# Substitutions in a minibinder against a type-4 uracil-DNA glycosylase

A phenylalanine on a target helix, contacted by two helices of the starting binder, was the most distinctive residue of the site. The target was a bacterial type-4 uracil-DNA glycosylase, and the binder was a 67-residue miniprotein. All structures, and every verdict on whether binding rose, fell or held steady, came from computation rather than experiment.

Target sequence: MRKPSRPQRLEPLPDIADDSLERIATEISQCQKCDLHKTRNQTVPGAGPHSVKLVFIGEAPGADEDASGIPFVGRAGQHLDKILAAAGFKREELFICNILKCRPPENRDPTLSEMFCCTPYLQRQLRLLKPSLIACLGNIAVKFVIGPDTPGITKIHGEWFNSIFGIQTIALYHPSFLLRSATREKGSPNWQMWQDIQTLKKRYDSL

Starting binder: MTEKEVYDEILDEWAEKYGNPEAFTYIAMRIIEEIKEAFEKNGLPFDKDKSLEYFHRYMVDFVKKIQ

That phenylalanine, target F116, lay against A28 and M29 of binder helix 2 and L52, F55, H56 and M59 of helix 3. Helix 3 continued toward target I164, while helices 1 and 2 met the target's N-terminal loop. Each candidate was built on and compared with the template, meaning the best design up to that point.

## Helix 3 and the flanking lysines

The first candidate combined K17->N in helix 1 with H56->K in helix 3 and ranked far worse, leaving the starting design as template. Binder K17 had sat near the like charge of target R9. H56 had rested against target F116, F144 and P148 and hydrogen-bonded to the F144 backbone. A flexible lysine may replace that ring poorly, but the candidate could not be placed reliably, and neither substitution was tested alone.

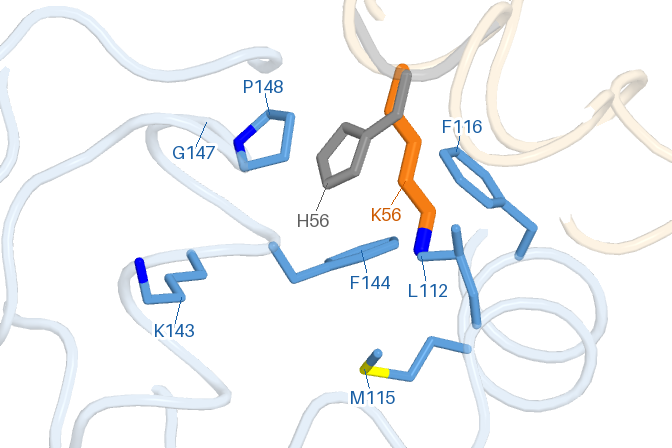
H56->K overlaid on the earlier pose near target F116, F144 and P148, with the old side chain gray, the new one orange and target residues blue. Throughout, dashed lines are the polar contacts of just the one model drawn; the description keeps to bonds found in a majority of the models.

With M59->L and V63->I, both in helix 3, computed binding went up. L59 kept the methionine's contact with target I164 but not with F116, and I63 met I164 as valine had. Binder Y26 gained target R124, while binder T25 lost target T119. The branched side chains may together have fitted I164 more closely. This candidate became the template.

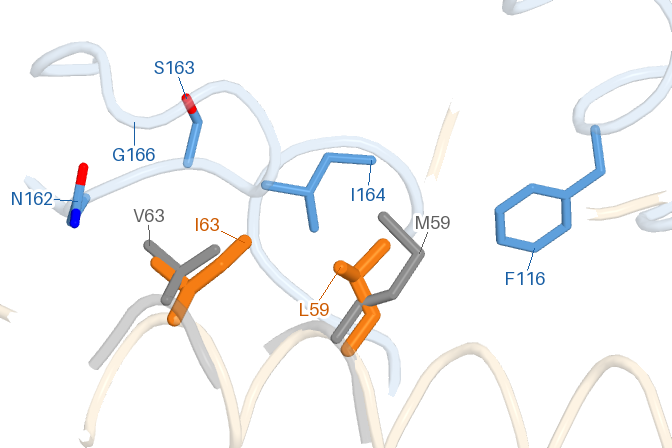
M59->L and V63->I with target F116, N162 and I164.

Two charge reversals, K17->E in helix 1 and K48->E in helix 3, left the ranking about the same and were not kept. E17 only grazed target R6, against which the lysine had lain in this template, and binder W14 picked up that contact. E48 hydrogen-bonded to target S113 just as K48 had, suggesting that this serine accepted a partner of either charge.

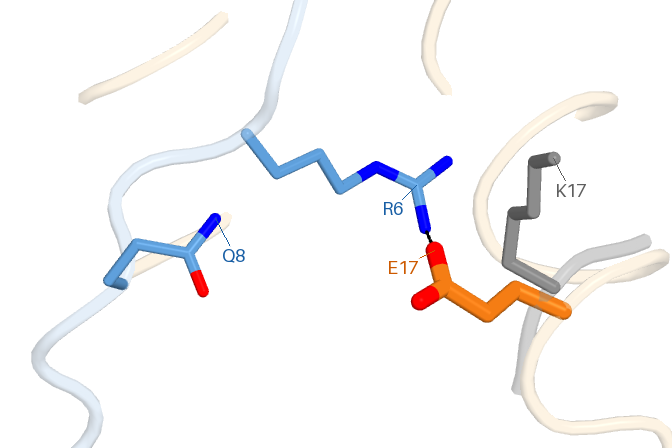
K17->E beside target R6 and Q8.

The helix 3 pair L52->I and H56->N was far inferior by the score and was discarded. Binder L52 had covered target L112, S113 and F116, one turn from H56. No dependable pose emerged to show the new contacts. Asparagine can form hydrogen bonds but, like lysine, lacks the flat ring that may have suited the space between target F116 and P148.

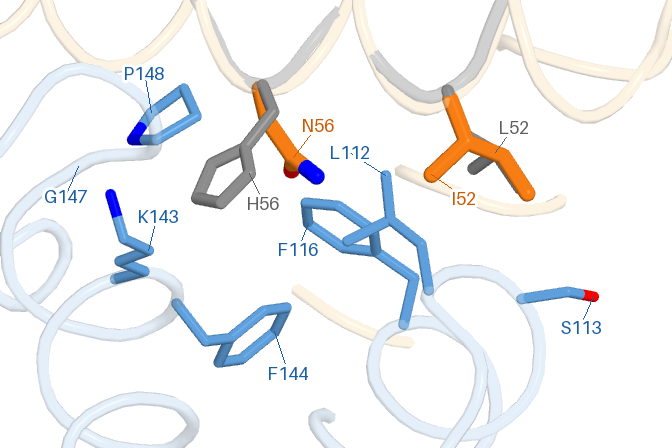
L52->I and H56->N overlaid on the earlier pose, with target L112, S113, F116, F144 and P148.

## Helix 2 and its helix 3 neighbors

Computed binding held roughly steady with E22->V and R30->N in helix 2, so the template stayed. V22 retained the glutamate's contact with target Q123 and added F165, a plausible partner for a nonpolar side chain. N30 brushed target E11, whereas R30 had lacked a stable partner. The added contacts brought no evident benefit.

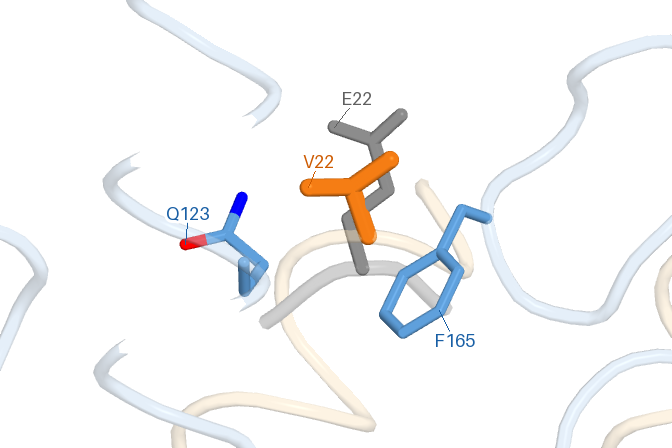
E22->V with target Q123 and F165.

A candidate carrying E22->Y in helix 2 and V60->L in helix 3 ranked worse and was dropped. The tyrosine left target Q123 for F165 and G166. L60 pressed against target G147, P148 and I164, which valine had only skimmed. Either the lost Q123 contact or crowding by the larger side chains could have been responsible.

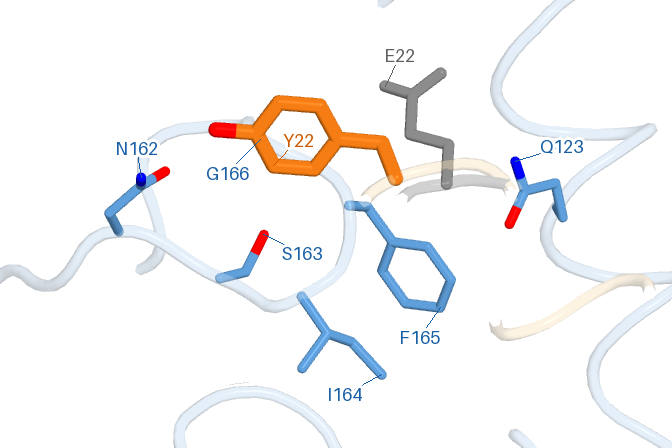
E22->Y with target Q123, F165 and G166.

Pairing R30->E in helix 2 with L52->I in helix 3 made little difference to the score, and neither was retained. Position 30 had no lasting target contact before or after, and I52 covered target L112, S113 and F116 as leucine had. This tolerance of isoleucine pointed to H56->N as the likelier cause of the earlier large loss.

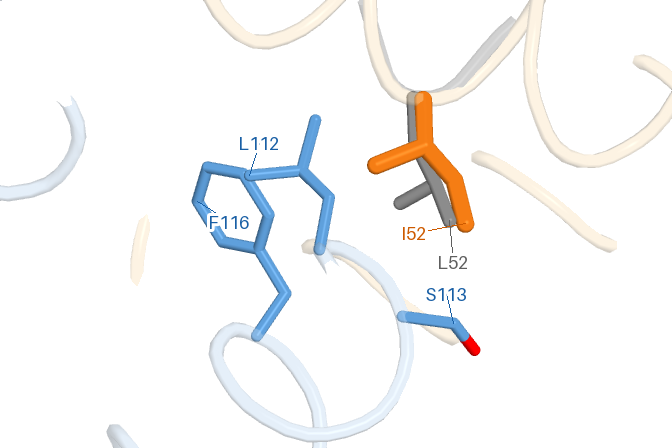
L52->I against target L112, S113 and F116.

## The polar rim

E13->S and K17->R, both in helix 1, ranked about level with the template and were set aside. Serine gave up the salt bridge from binder E13 to target R6, and R17 placed a positive charge near that same arginine. Both looked unfavorable electrostatically, so the result suggested that charge pairing with this part of the loop mattered little.

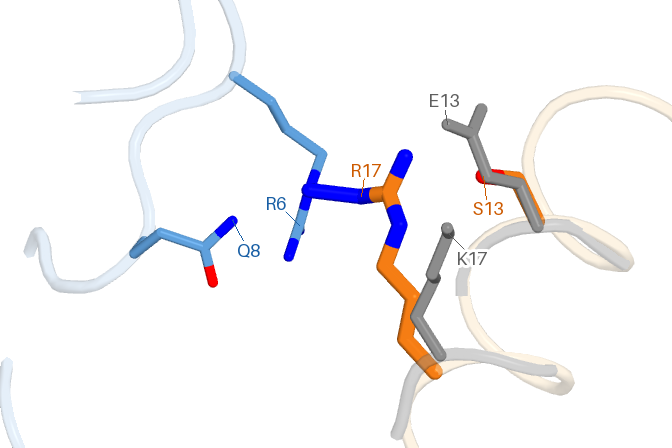
E13->S and K17->R near target R6 and Q8.

With E16->R in helix 1 and Q67->K at the C-terminus, computed binding was essentially unchanged, and the template stood. Neither residue at position 16 engaged the target consistently. K67 lost the glutamine's contact with target N162, which therefore appeared dispensable.

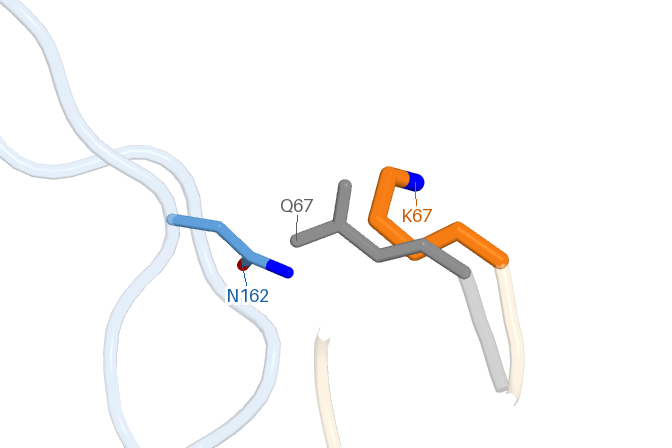
Q67->K beside target N162.

## The F116 patch and the target's N-terminal loop

Computed binding went down sharply with A28->I in helix 2 and L59->R in helix 3, and the pair was rejected. I28 still touched target F116, while R59 contacted F116 in place of I164. The binder shifted, its M29 losing target F116 and its Y26 losing target P14 and R124. Extra bulk at position 28, a charge in a nonpolar patch, or both may have displaced it.

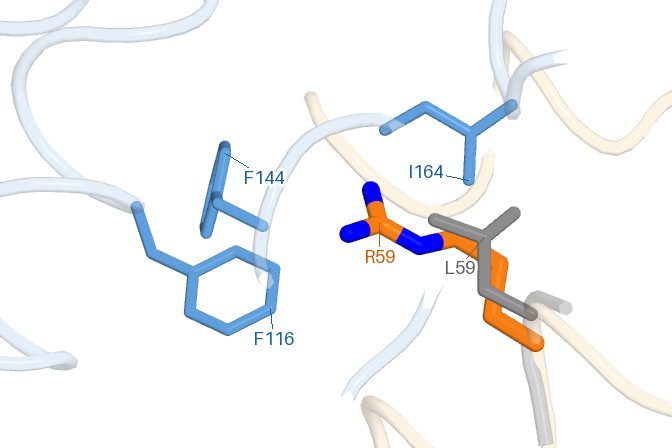
L59->R among target F116, F144 and I164.

The helix 2 substitutions I27->N and E37->K were superior by the score. Where isoleucine had only grazed target P12, N27 lay against L10 and E11 and hydrogen-bonded to the E11 backbone. K37 lightly touched target Q8, where E37 had no regular partner, and binder W14 and Y18 gained target L10. An amide securing the loop's backbone was the more plausible explanation, although it was not isolated. Both substitutions entered the template.

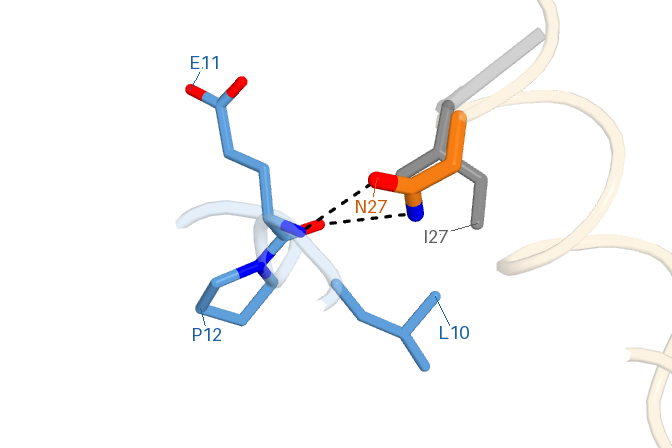
I27->N with target L10, E11 and P12.

M1->F at the binder's N-terminus and K17->M in helix 1 produced a near tie and were not carried forward. Position 1 made no persistent target contact in either form. M17 lay along target R6 and R9, whereas lysine had just reached P7, but closer packing at this edge earned no apparent advantage.

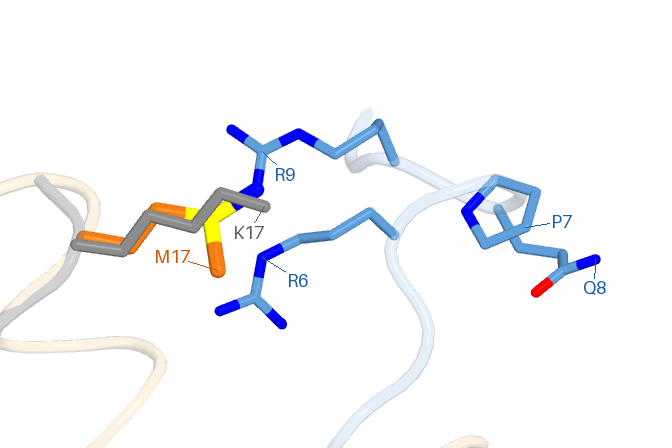
K17->M with target R6, P7 and R9.

The candidate with E13->D in helix 1 and A28->E in helix 2 ranked far worse and was discarded. The shorter D13 lost contact with target P7, and binder N27 lost target L10. E28 remained against target F116, putting a larger, charged group where a methyl had sat. Since serine had been tolerated at position 13, the glutamate at 28 was the stronger suspect.

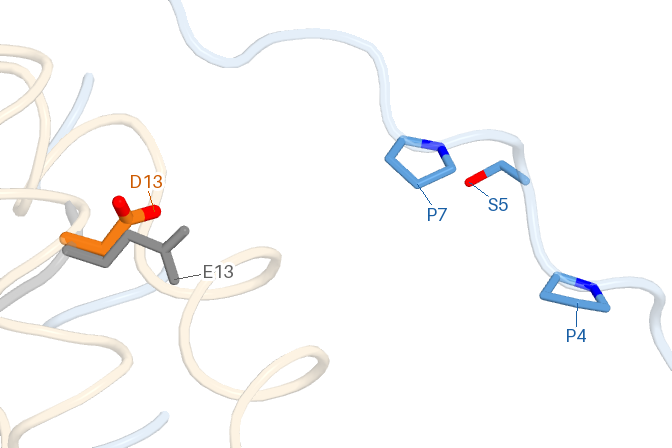
E13->D near target P4, S5 and P7.

F55->L and I63->L in helix 3 proved inferior by the score, leaving the template in place. L55 no longer held the phenylalanine's contact with target F116, whereas L63 still met target I164. Binder Y26 also lost its packing against target Q123. Loss of aromatic packing probably contributed, though the altered branching at position 63 could not be excluded.

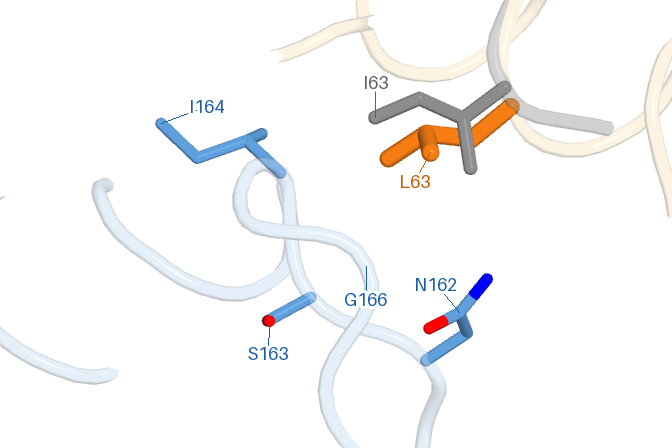
I63->L with target N162, S163 and I164.

For E9->N in helix 1 with A28->V in helix 2, computed binding went down, and neither was kept. N9 lost only glancing contacts with target K3 and S5. V28 stayed on target F116, but binder E22 and Y26 lost their backbone hydrogen bonds to target Q123. As with isoleucine and glutamate, a residue larger than alanine may have disturbed the seating of helix 2.

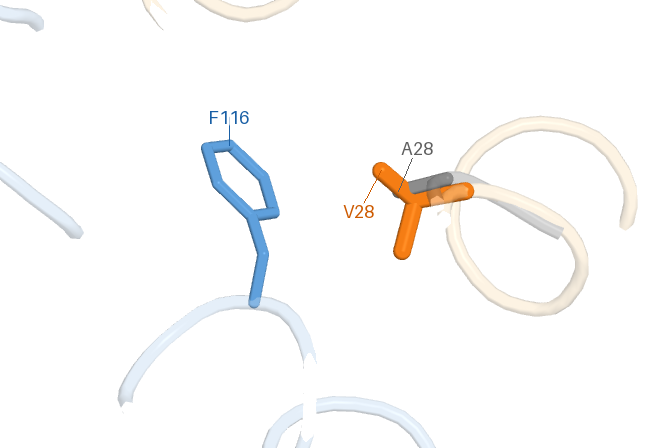
A28->V against target F116.

## Helices 1 and 2 around target L10 and Q123

Y18->E in helix 1 and E34->D in helix 2 ranked about even with the template, which was retained. E18 preserved the tyrosine's contact with target L10, suggesting that no aromatic ring was needed there. D34 faintly touched target P7, much as E34 had skimmed R6, P7 and Q8.

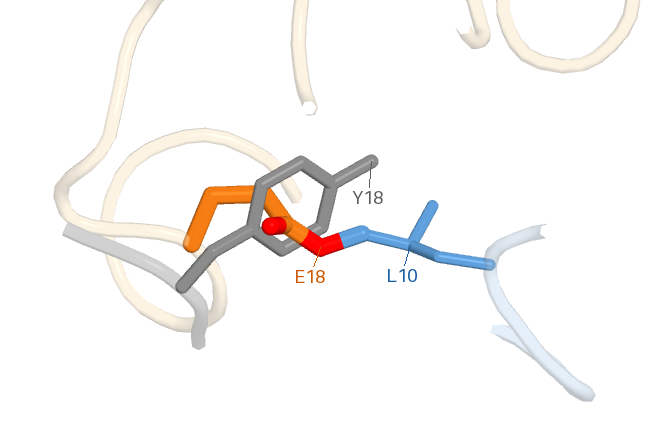
Y18->E beside target L10.

The score likewise hardly moved with I10->M in helix 1 and R30->Y in helix 2, and they were not adopted. Binder M10 just reached target P7, where isoleucine had no stable contact. Y30 settled against target L10, replacing the arginine's marginal contacts with Q8, R9 and E11. Binder Y26 lost packing with target Q123, which may have offset any gain along the loop.

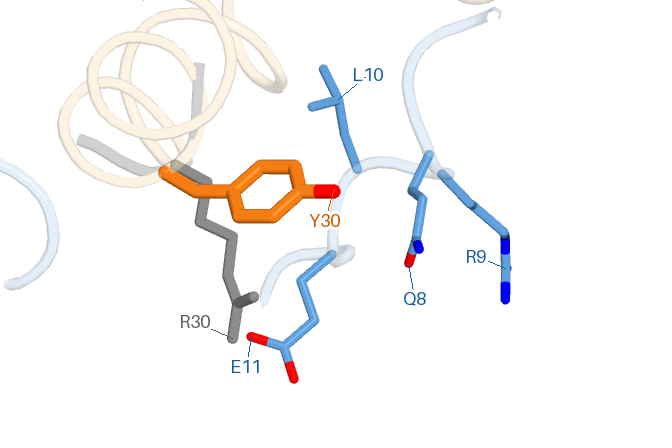
R30->Y with target Q8, R9, L10 and E11.

The combination of Y18->V in helix 1 and T25->L in helix 2 ranked better and became the template. V18 kept only a light touch on target L10. Threonine had contacted target Q123, whereas L25 spanned F116, T119, Q123, I164 and F165. The leucine probably filled a largely nonpolar hollow between the target's helix and its I164 loop, although its effect was not separated from that of V18.

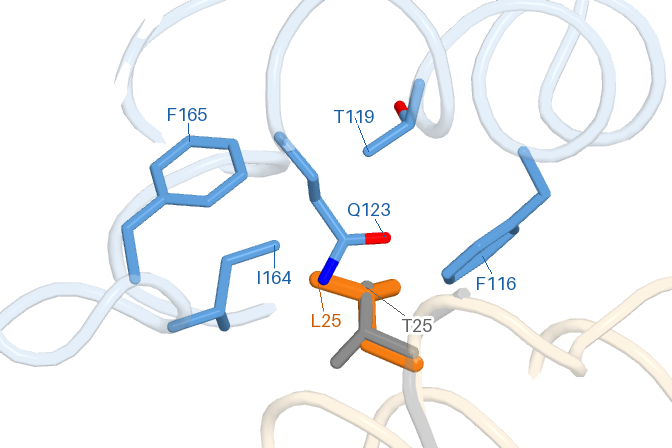
T25->L among target F116, T119, Q123, I164 and F165.

## The interface as a whole

This last template was the best design and ranked far better than the start, with a confidently predicted interface. It carried Y18->V, T25->L, I27->N, E37->K, M59->L and V63->I.

Final binder: MTEKEVYDEILDEWAEKVGNPEAFLYNAMRIIEEIKKAFEKNGLPFDKDKSLEYFHRYLVDFIKKIQ

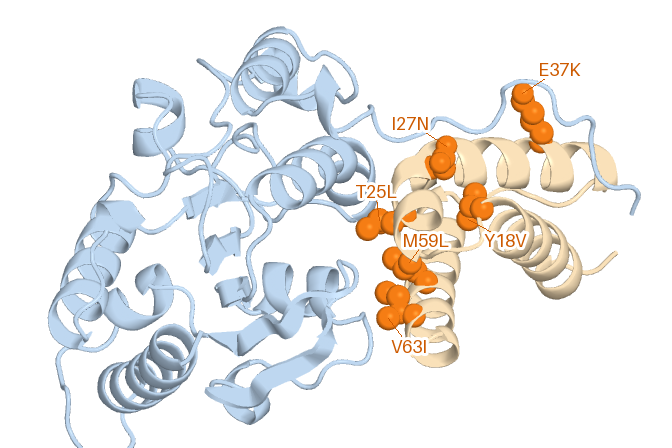
The final complex, with the target pale blue, the binder pale orange and side chains that differ from the start as orange spheres.

The predictions favored a close, mostly nonpolar enclosure of target F116 and I164. On the binder, this meant leucine at 25, a small alanine at 28, leucine or isoleucine at 52, an aromatic ring at 55, leucine at 59 and isoleucine at 63. Two polar binder residues, H56 and N27, combined packing with hydrogen bonds to the target backbone at F144 and E11, respectively. Binder Y26 and M29 also packed into the modelled interface, and R57 formed a salt bridge with target D149, but these three were never varied.

The predictions disfavored candidates that replaced binder H56, enlarged A28, put a charge at 28 or 59, or carried the pairs L55 with L63 or Y22 with L60. Because substitutions came in pairs, the preference at each position remained an inference. Changes of charge at rim positions such as 16, 48 and 67 made little difference, and computed binding appeared to depend chiefly on side chains that fitted around target F116 and I164 without crowding them.